The target is a phospholipase domain-containing protein from Kitasatospora.

Target sequence: YAFAGTPYTVAAGASKTYTWDANATDGRYDFTVHGPDGFVRRFAGTVVWADQSDVAVPRVTATVQPGGVALQLVNDGATAVSFTVTPNDFGGQIQTVWAPANGRATVTWPLNLGRYDITVTAATGTRFARRYAGTVH

Starting nanobody, numbered sequentially and not by an antibody scheme: QVQLVESGGGLVQAGGSLRLSCAASGYYSSIASVGWYRQAPGKERELVAGISMNNDSTYYADSVKGRFTISRDNAKNTVYLQMNSLKPEDTAVYYCAAYDIRYPPRLYWGQGTQVTVSS

Modelled complex:
Amino acid sequence: YAFAGTPYTVAAGASKTYTWDANATDGRYDFTVHGPDGFVRRFAGTVVWADQSDVAVPRVTATVQPGGVALQLVNDGATAVSFTVTPNDFGGQIQTVWAPANGRATVTWPLNLGRYDITVTAATGTRFARRYAGTVH
Amino acid sequence: QVQLVESGGGLVQAGGSLRLSCAASGYYSSIASVGWYRQAPGKERELVAGISMNNDSTYYADSVKGRFTISRDNAKNTVYLQMNSLKPEDTAVYYCAAYDIRYPPRLYWGQGTQVTVSS
Repeated sequence: YAFAGTPYTVAAGASKTYTWDANATDGRYDFTVHGPDGFVRRFAGTVVWADQSDVAVPRVTATVQPGGVALQLVNDGATAVSFTVTPNDFGGQIQTVWAPANGRATVTWPLNLGRYDITVTAATGTRFARRYAGTVH
Repeated sequence: QVQLVESGGGLVQAGGSLRLSCAASGYYSSIASVGWYRQAPGKERELVAGISMNNDSTYYADSVKGRFTISRDNAKNTVYLQMNSLKPEDTAVYYCAAYDIRYPPRLYWGQGTQVTVSS
């Protein structure tokens, strides 16, 4: 399930919300947001319903800073999981870290001349993926 | 395609040791991590040990720390689980799983090997 591009204009300090019905695709999602200066965010995986147990529930928070992309690799589930950060461009080495059940791991990814393009995956059966690409001035 | 074959399970008395092997065949270069999982009858599957293929960092569940050791032999494309000081609570089917990061990323499972620890 993928969207054709839908342009949004977002003023400084504003936000836009898009809502998608997970039941229409049996919980599977895969969508990509594009912005200026090579900005990309991809969100892929399968939602985990609140009544599922003994699974890993990966969540990623990314903060882009002059010192790099700070990744919080969070596991909200009862099973430990590995996260892998893979460069799509601009160099760097693949990193794999482990997040315990109900725990987290952190990775800071260095910029290359202010640029980054990475994908975070998690070792689950959900094909979980998050892509972060862009430029820092 | 990655195919995984576990071996080394069996019956052992409490306090004994077993070494499980997870031999991989097929395309192995894109495997980012290998984990050993176990599932006892009527219980949920749990990850007991994991190893990262790019930096050898390891993970152990609290219930097995100090008793189990995960390792690998790259020449044989094999990951091992050394299980020492076994307890009846360790009785389960043990599975290895390999995480392939080639798109689409995929988790491959072996068929499992039974470990039974008698009191």

Every structure here is a computed model, and every binding outcome is a prediction, not a measurement.

Could N54P+P105V+L107F give the binder a tighter hold on the target?

Prediction: No, a far looser hold. In the starting design, CDR2 residue N54 hydrogen-bonds to the backbone of target I94. In CDR3, P105 grazes target T121 and R127, and L107 rests on target T124. The variant cannot be placed reliably on the target. Proline lacks asparagine's hydrogen-bonding amide, which may matter, but no single substitution can be blamed. The starting design remains the template, the best design so far and the one the next variant builds on.

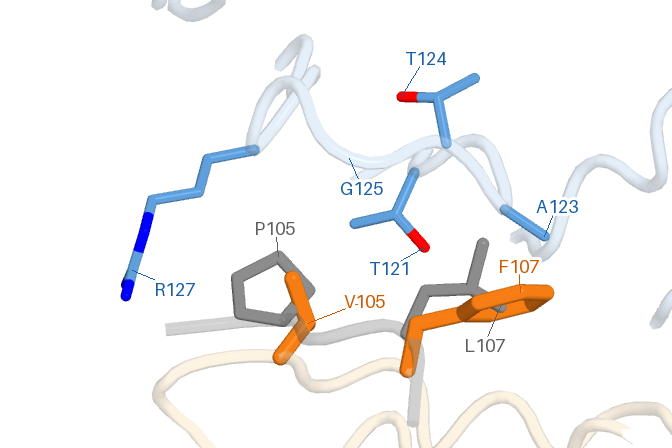
Binder substitutions L107F and P105V near target T121, T124 and R127, with old side chains gray, new ones orange and target residues blue. Throughout, dashed lines are the polar contacts of just the one model drawn; the text counts only contacts that most of the models share.

Does the G50I variant weaken or strengthen the association of the binder with the target?

Prediction: It weakens it. G50, in CDR2, only brushes target W98. Isoleucine packs against that tryptophan, but the binder adopts a different pose. The likely reading is that glycine leaves room for the large ring, and filling that room displaces the binder.

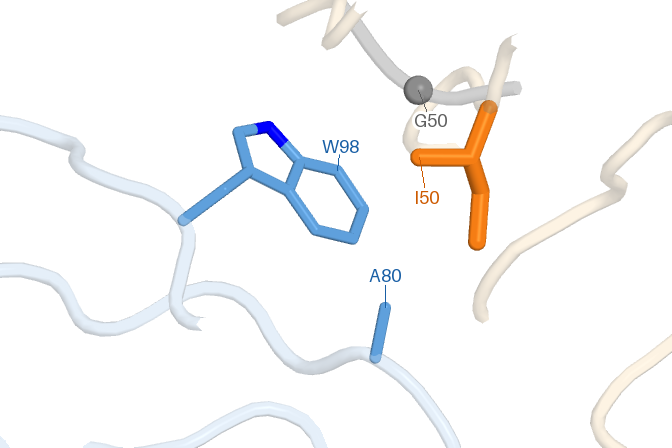
Binder substitution G50I beside target A80 and W98.

Suppose we only have budget for variants expected to improve binding. Does I51V+P105R qualify?

Prediction: It qualifies; binding goes up. CDR2 position 51 makes only glancing contact with target W98, as isoleucine or valine. In CDR3, R105 packs against target R127 more fully than proline does, although it puts a positive charge near target R42 and R127.

Elsewhere, binder N54 trades its hydrogen bond with the target I94 backbone for one with target T96, and binder N55 gains a bond to the T96 backbone. Binder Y99 loses its packing on target T121 and its bond to the target A122 backbone. The new contacts may outweigh these losses and the repulsion, though neither substitution is tested alone. Both enter the template.

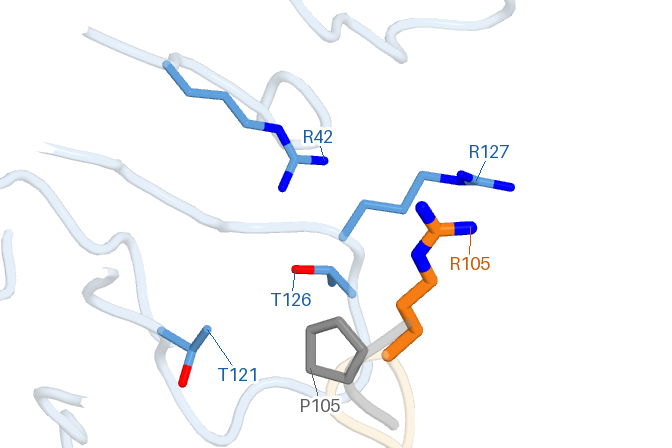
Binder substitution P105R among target R42, T121, T126 and R127.

Before S33D+G50F+Y59L goes on the order sheet, should we expect it to hurt binding?

Prediction: Yes, binding suffers badly. All three positions border target W98. CDR1 residue S33 lies against it and hydrogen-bonds to target S82, while in CDR2, G50 skims it and Y59 covers it along with target A80 and P100. The variant has no dependable pose. Added charge, added bulk and the loss of the tyrosine ring could each disturb this cluster.

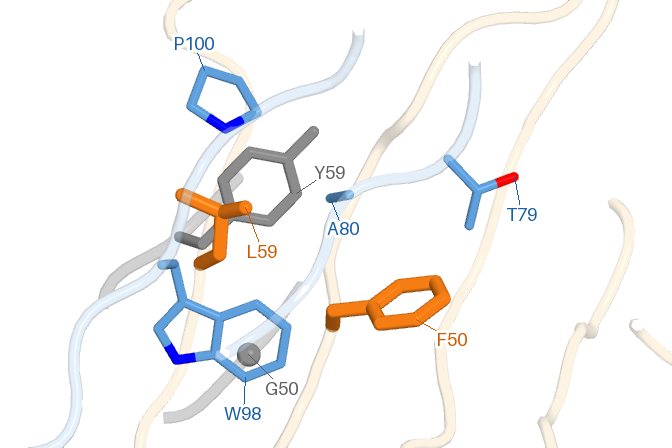
Binder substitutions Y59L and G50F with target T79, A80, W98 and P100.

Could S52T tighten the binder's grip?

Prediction: No, the grip loosens. S52, in CDR2, hydrogen-bonds to target W98 and to the backbone of target T96. Threonine touches target T96, V97 and W98 but makes neither bond. Its extra methyl group probably keeps the hydroxyl from lining up, and the wider contact does not appear to compensate.

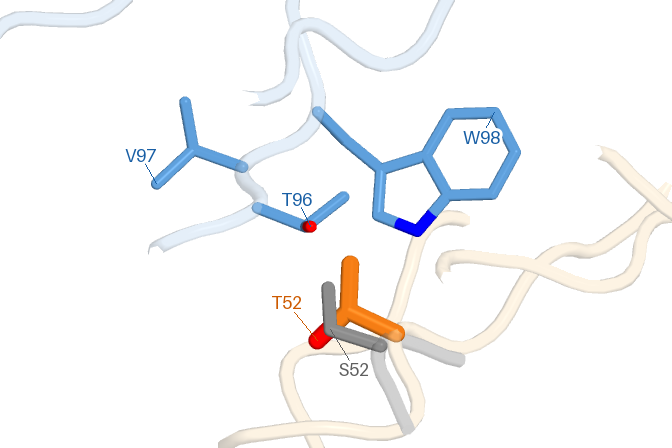
Binder substitution S52T alongside target T96, V97 and W98.

Does A32N+T58R+R105D weaken or strengthen the association?

Prediction: It strengthens it. In CDR1, N32 forms a hydrogen bond with target T84, which alanine merely leans on. CDR2 position 58 stays at the fringe of target W98. In CDR3, D105 keeps the packing on target R127, removes the like-charge pairing with target R42 and R127, and forms a salt bridge with target R28. An acid plausibly suits this arginine-rich patch, though its contribution is not isolated.

The hydrogen bonds also rearrange. Binder S52 now bonds to the side chain of target T96 in place of its backbone and W98, binder S57 picks up that backbone, and binder S33 lets go of target S82. All three substitutions join the template.

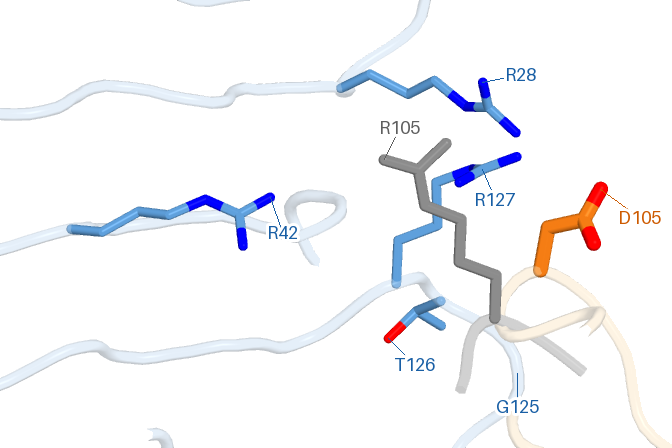
Binder substitution R105D with target R28, R42 and R127.

If only a predicted gain in binding earns a place in the budget, does N54D qualify?

Prediction: It doesn't; binding goes down. At this CDR2 position, aspartate keeps both the packing on target I94 and the hydrogen bond to target T96. Nearby, however, binder S52 loses its own bond to T96. That loss, or the cost of partly burying a charge, may explain the result.

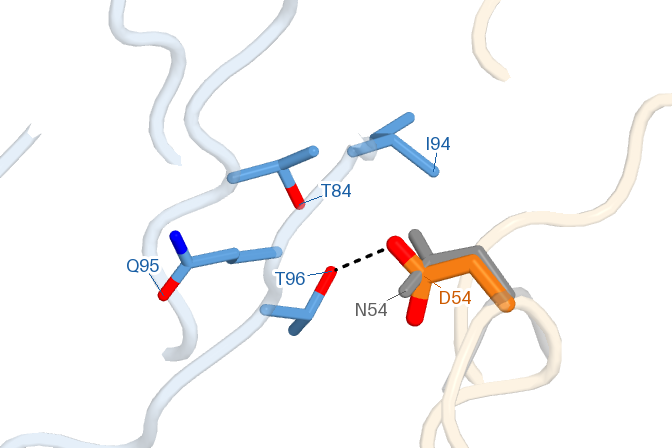
Binder substitution N54D near target T84, I94, Q95 and T96.

Before we order G50Y+S57G+P104T, is it likely to hurt binding?

Prediction: Yes, severely. In the template, CDR2 residue S57 hydrogen-bonds to target T96 and W98, and CDR3 residue P104 pairs its backbone with that of target T126 and R127. No convincing complex emerges for the variant. Tyrosine at position 50 may crowd target W98, glycine removes the serine hydroxyl, and threonine gives up proline's rigidity. Any of these could contribute.

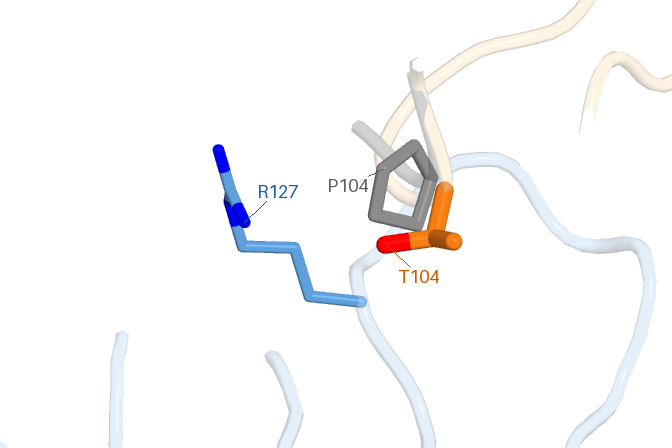
Binder substitution P104T beside target R127, with the variant laid onto the template's pose.

Could G50S+Y99A give the binder a firmer hold?

Prediction: No, a much weaker one. Alanine removes the CDR3 ring that rests on target A123, while serine adds a small polar side chain in CDR2 next to target W98. The variant's placement is too uncertain to read new contacts from, so we cannot tell which substitution does the damage.

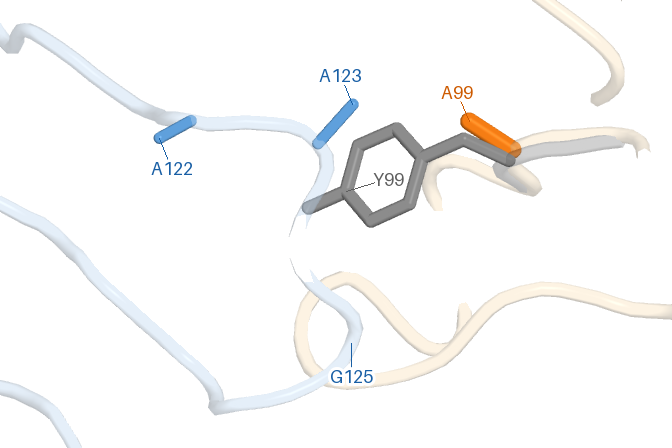
Binder substitution Y99A near target A122, A123 and G125, overlaid on the template's pose.

Does N54S+P104G weaken or strengthen the binder's association with the target?

Prediction: It weakens it greatly. In CDR2, the shorter S54 still touches target I94 but loses the hydrogen bond to target T96. In CDR3, G104 hardly reaches target R127, and its backbone bonds to target T126 and R127 are gone. Backbone bonds from binder R106 to target G125 and from binder S57 to target W98 also disappear.

Glycine may leave the loop too flexible to pair with the target, although both substitutions remove contacts. New packing of binder Y99 on target A122 and binder I101 on target T84 seems poor compensation.

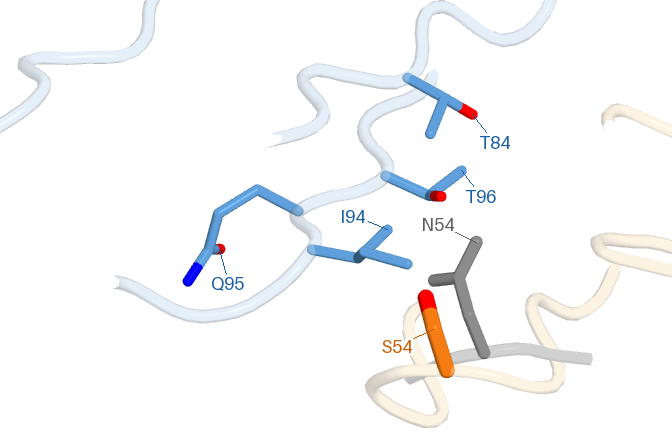
Binder substitution N54S with target T84, I94, Q95 and T96.

Our budget covers only variants modelled to bind better. Does N32G+Y59T+Y99F make the cut?

Prediction: It doesn't; binding drops. G32 in CDR1 gives up the hydrogen bond to target T84. T59 in CDR2 still meets target W98 but no longer spans target A80 and P100. In CDR3, F99 extends its contact from target A123 to T121 and A122, and the bonds around target T96 reshuffle. The losses at binder positions 32 and 59 plausibly outweigh the added packing.

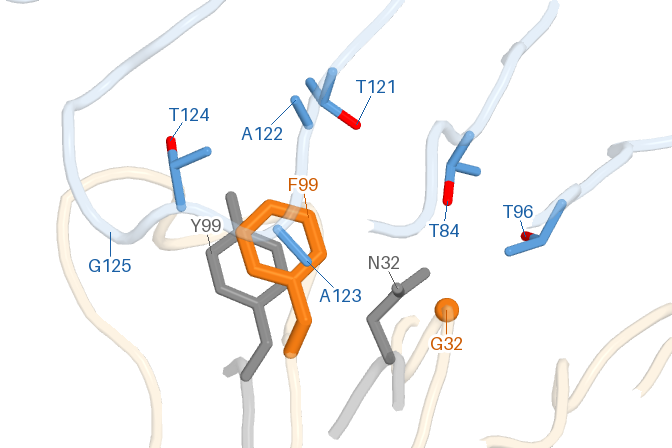
Binder substitutions Y99F and N32G with target T84, T96, T121, A122 and A123.

Before S33T goes on the order sheet, should we expect it to hurt binding?

Prediction: No, it actually helps. Serine and threonine at this CDR1 position both sit against target W98, so the contacts do not explain the gain. The extra methyl group may fill space more snugly or steady the loop. S33T is carried into the template.

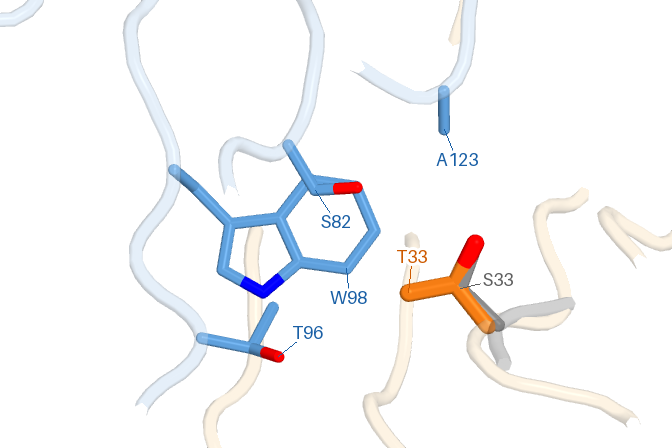
Binder substitution S33T among target S82, T96, W98 and A123.

Could P104L give the binder a tighter hold on the target?

Prediction: No, the hold stays similar. Leucine preserves this CDR3 position's backbone bonds to target T126 and R127 and adds contact with target T121. Binder Y99 gains contacts with target A122, as does binder I101 with target T84, but binder R106 loses its backbone bond to target G125. Gains and losses appear to cancel, suggesting that the backbone pairing matters more than proline itself. The template keeps P104.

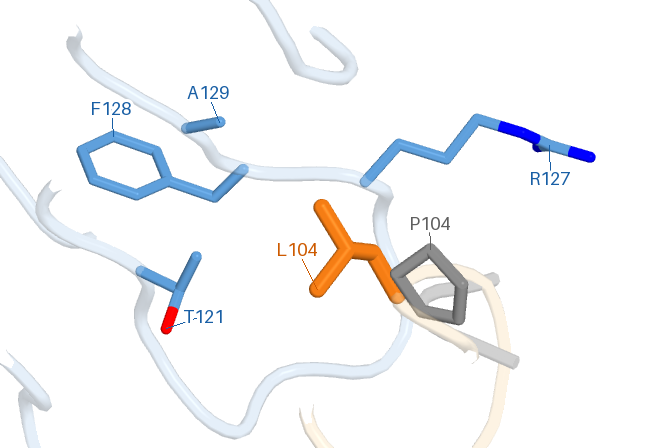
Binder substitution P104L near target T121, R127, F128 and A129.

Does the T33P+D105P variant weaken or strengthen the association?

Prediction: It weakens it sharply. P33 in CDR1 touches target S82 and A123 as well as W98, and P105 in CDR3 still lies against target R127, now without a complementary charge. Binder N32 shifts its hydrogen bond from target T84 to T96, and binder N55 loses its bond and packing with T96. Binder N54 and Y99 gain bonds to the backbones of target I94 and A122, respectively.

Proline may distort CDR1, and losing the acid may cost attraction to the target's arginines. The two effects cannot be separated here.

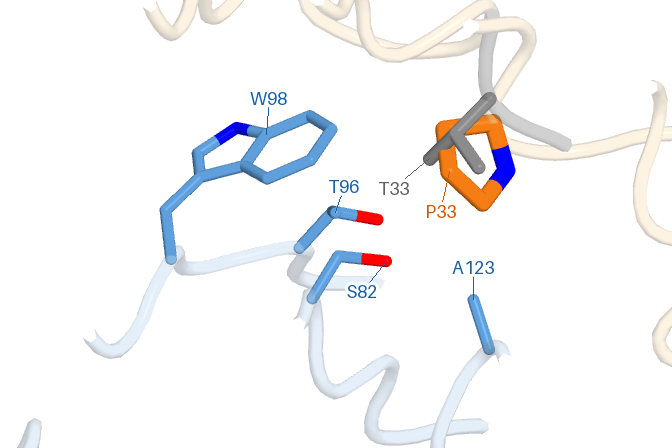
Binder substitution T33P among target S82, T96, W98 and A123.

With funds only for predicted improvements in binding, does G50S+S57R+L107K qualify?

Prediction: It doesn't; binding falls steeply. In CDR2, serine takes up space beside target W98, and a long arginine replaces the small S57 that bonds to target T96 and W98. In CDR3, lysine puts a charge where leucine rests on target T124. The variant finds no trustworthy pose, so crowding and poorly placed charge are only possible explanations. The template is unchanged.

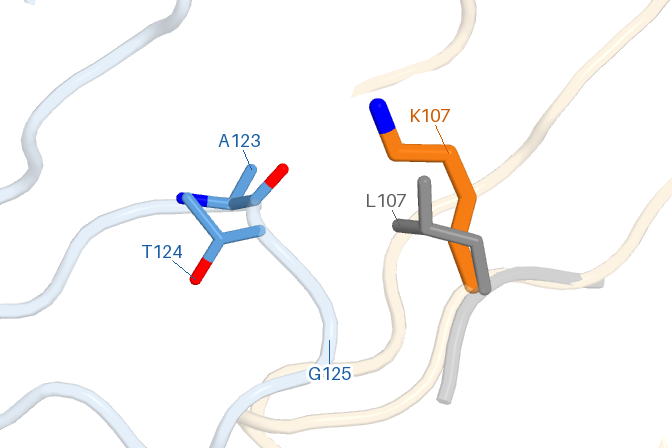
Binder substitution L107K near target A123, T124 and G125, overlaid on the template's pose.

The best design overall carries A32N+S33T+I51V+T58R+P105D relative to the start. It is predicted to bind far better, and its interface is modelled with confidence.

Final sequence: QVQLVESGGGLVQAGGSLRLSCAASGYYSSINTVGWYRQAPGKERELVAGVSMNNDSRYYADSVKGRFTISRDNAKNTVYLQMNSLKPEDTAVYYCAAYDIRYPDRLYWGQGTQVTVSS

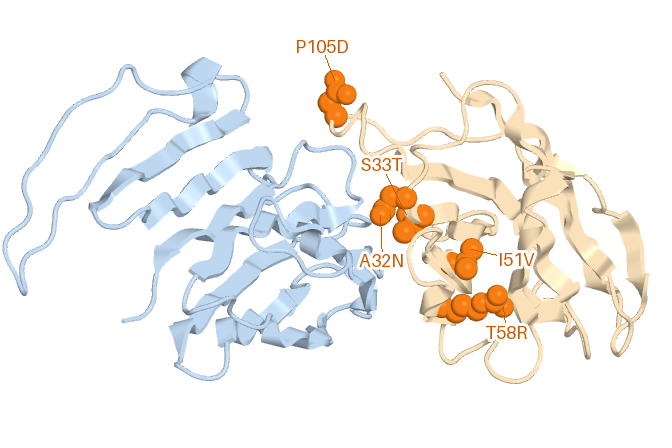
The whole final complex, with the target pale blue, the binder pale orange and side chains that differ from the start as orange spheres.

So what does this target want from a binder? Around target W98, the predictions favor a close-fitting cradle of binder T33, framework L47 and aromatic Y59, with G50 leaving room for the ring. Along the same target strand, they favor small, neutral hydrogen-bonding side chains: binder S52, N54, N55 and S57 all engage target T96, while binder N32 bonds to nearby target T84.

At the target loop from T124 to R127, they favor backbone pairing through binder positions 104 and 106, with proline or leucine at 104. Binder Y99 and L107 supply aromatic and aliphatic packing on target A123 and T124. An acid at binder position 105 appears to suit the neighboring arginines, although the salt bridge to target R28 is absent from the final model.

The predictions argue most directly against bulk at binder position 50, branching at 52 and a negative charge at 54. With less certainty, since these come only in combinations, they also disfavor proline at 33 or 54, glycine at 104, smaller side chains at 59 or 99, and replacing S57 or L107.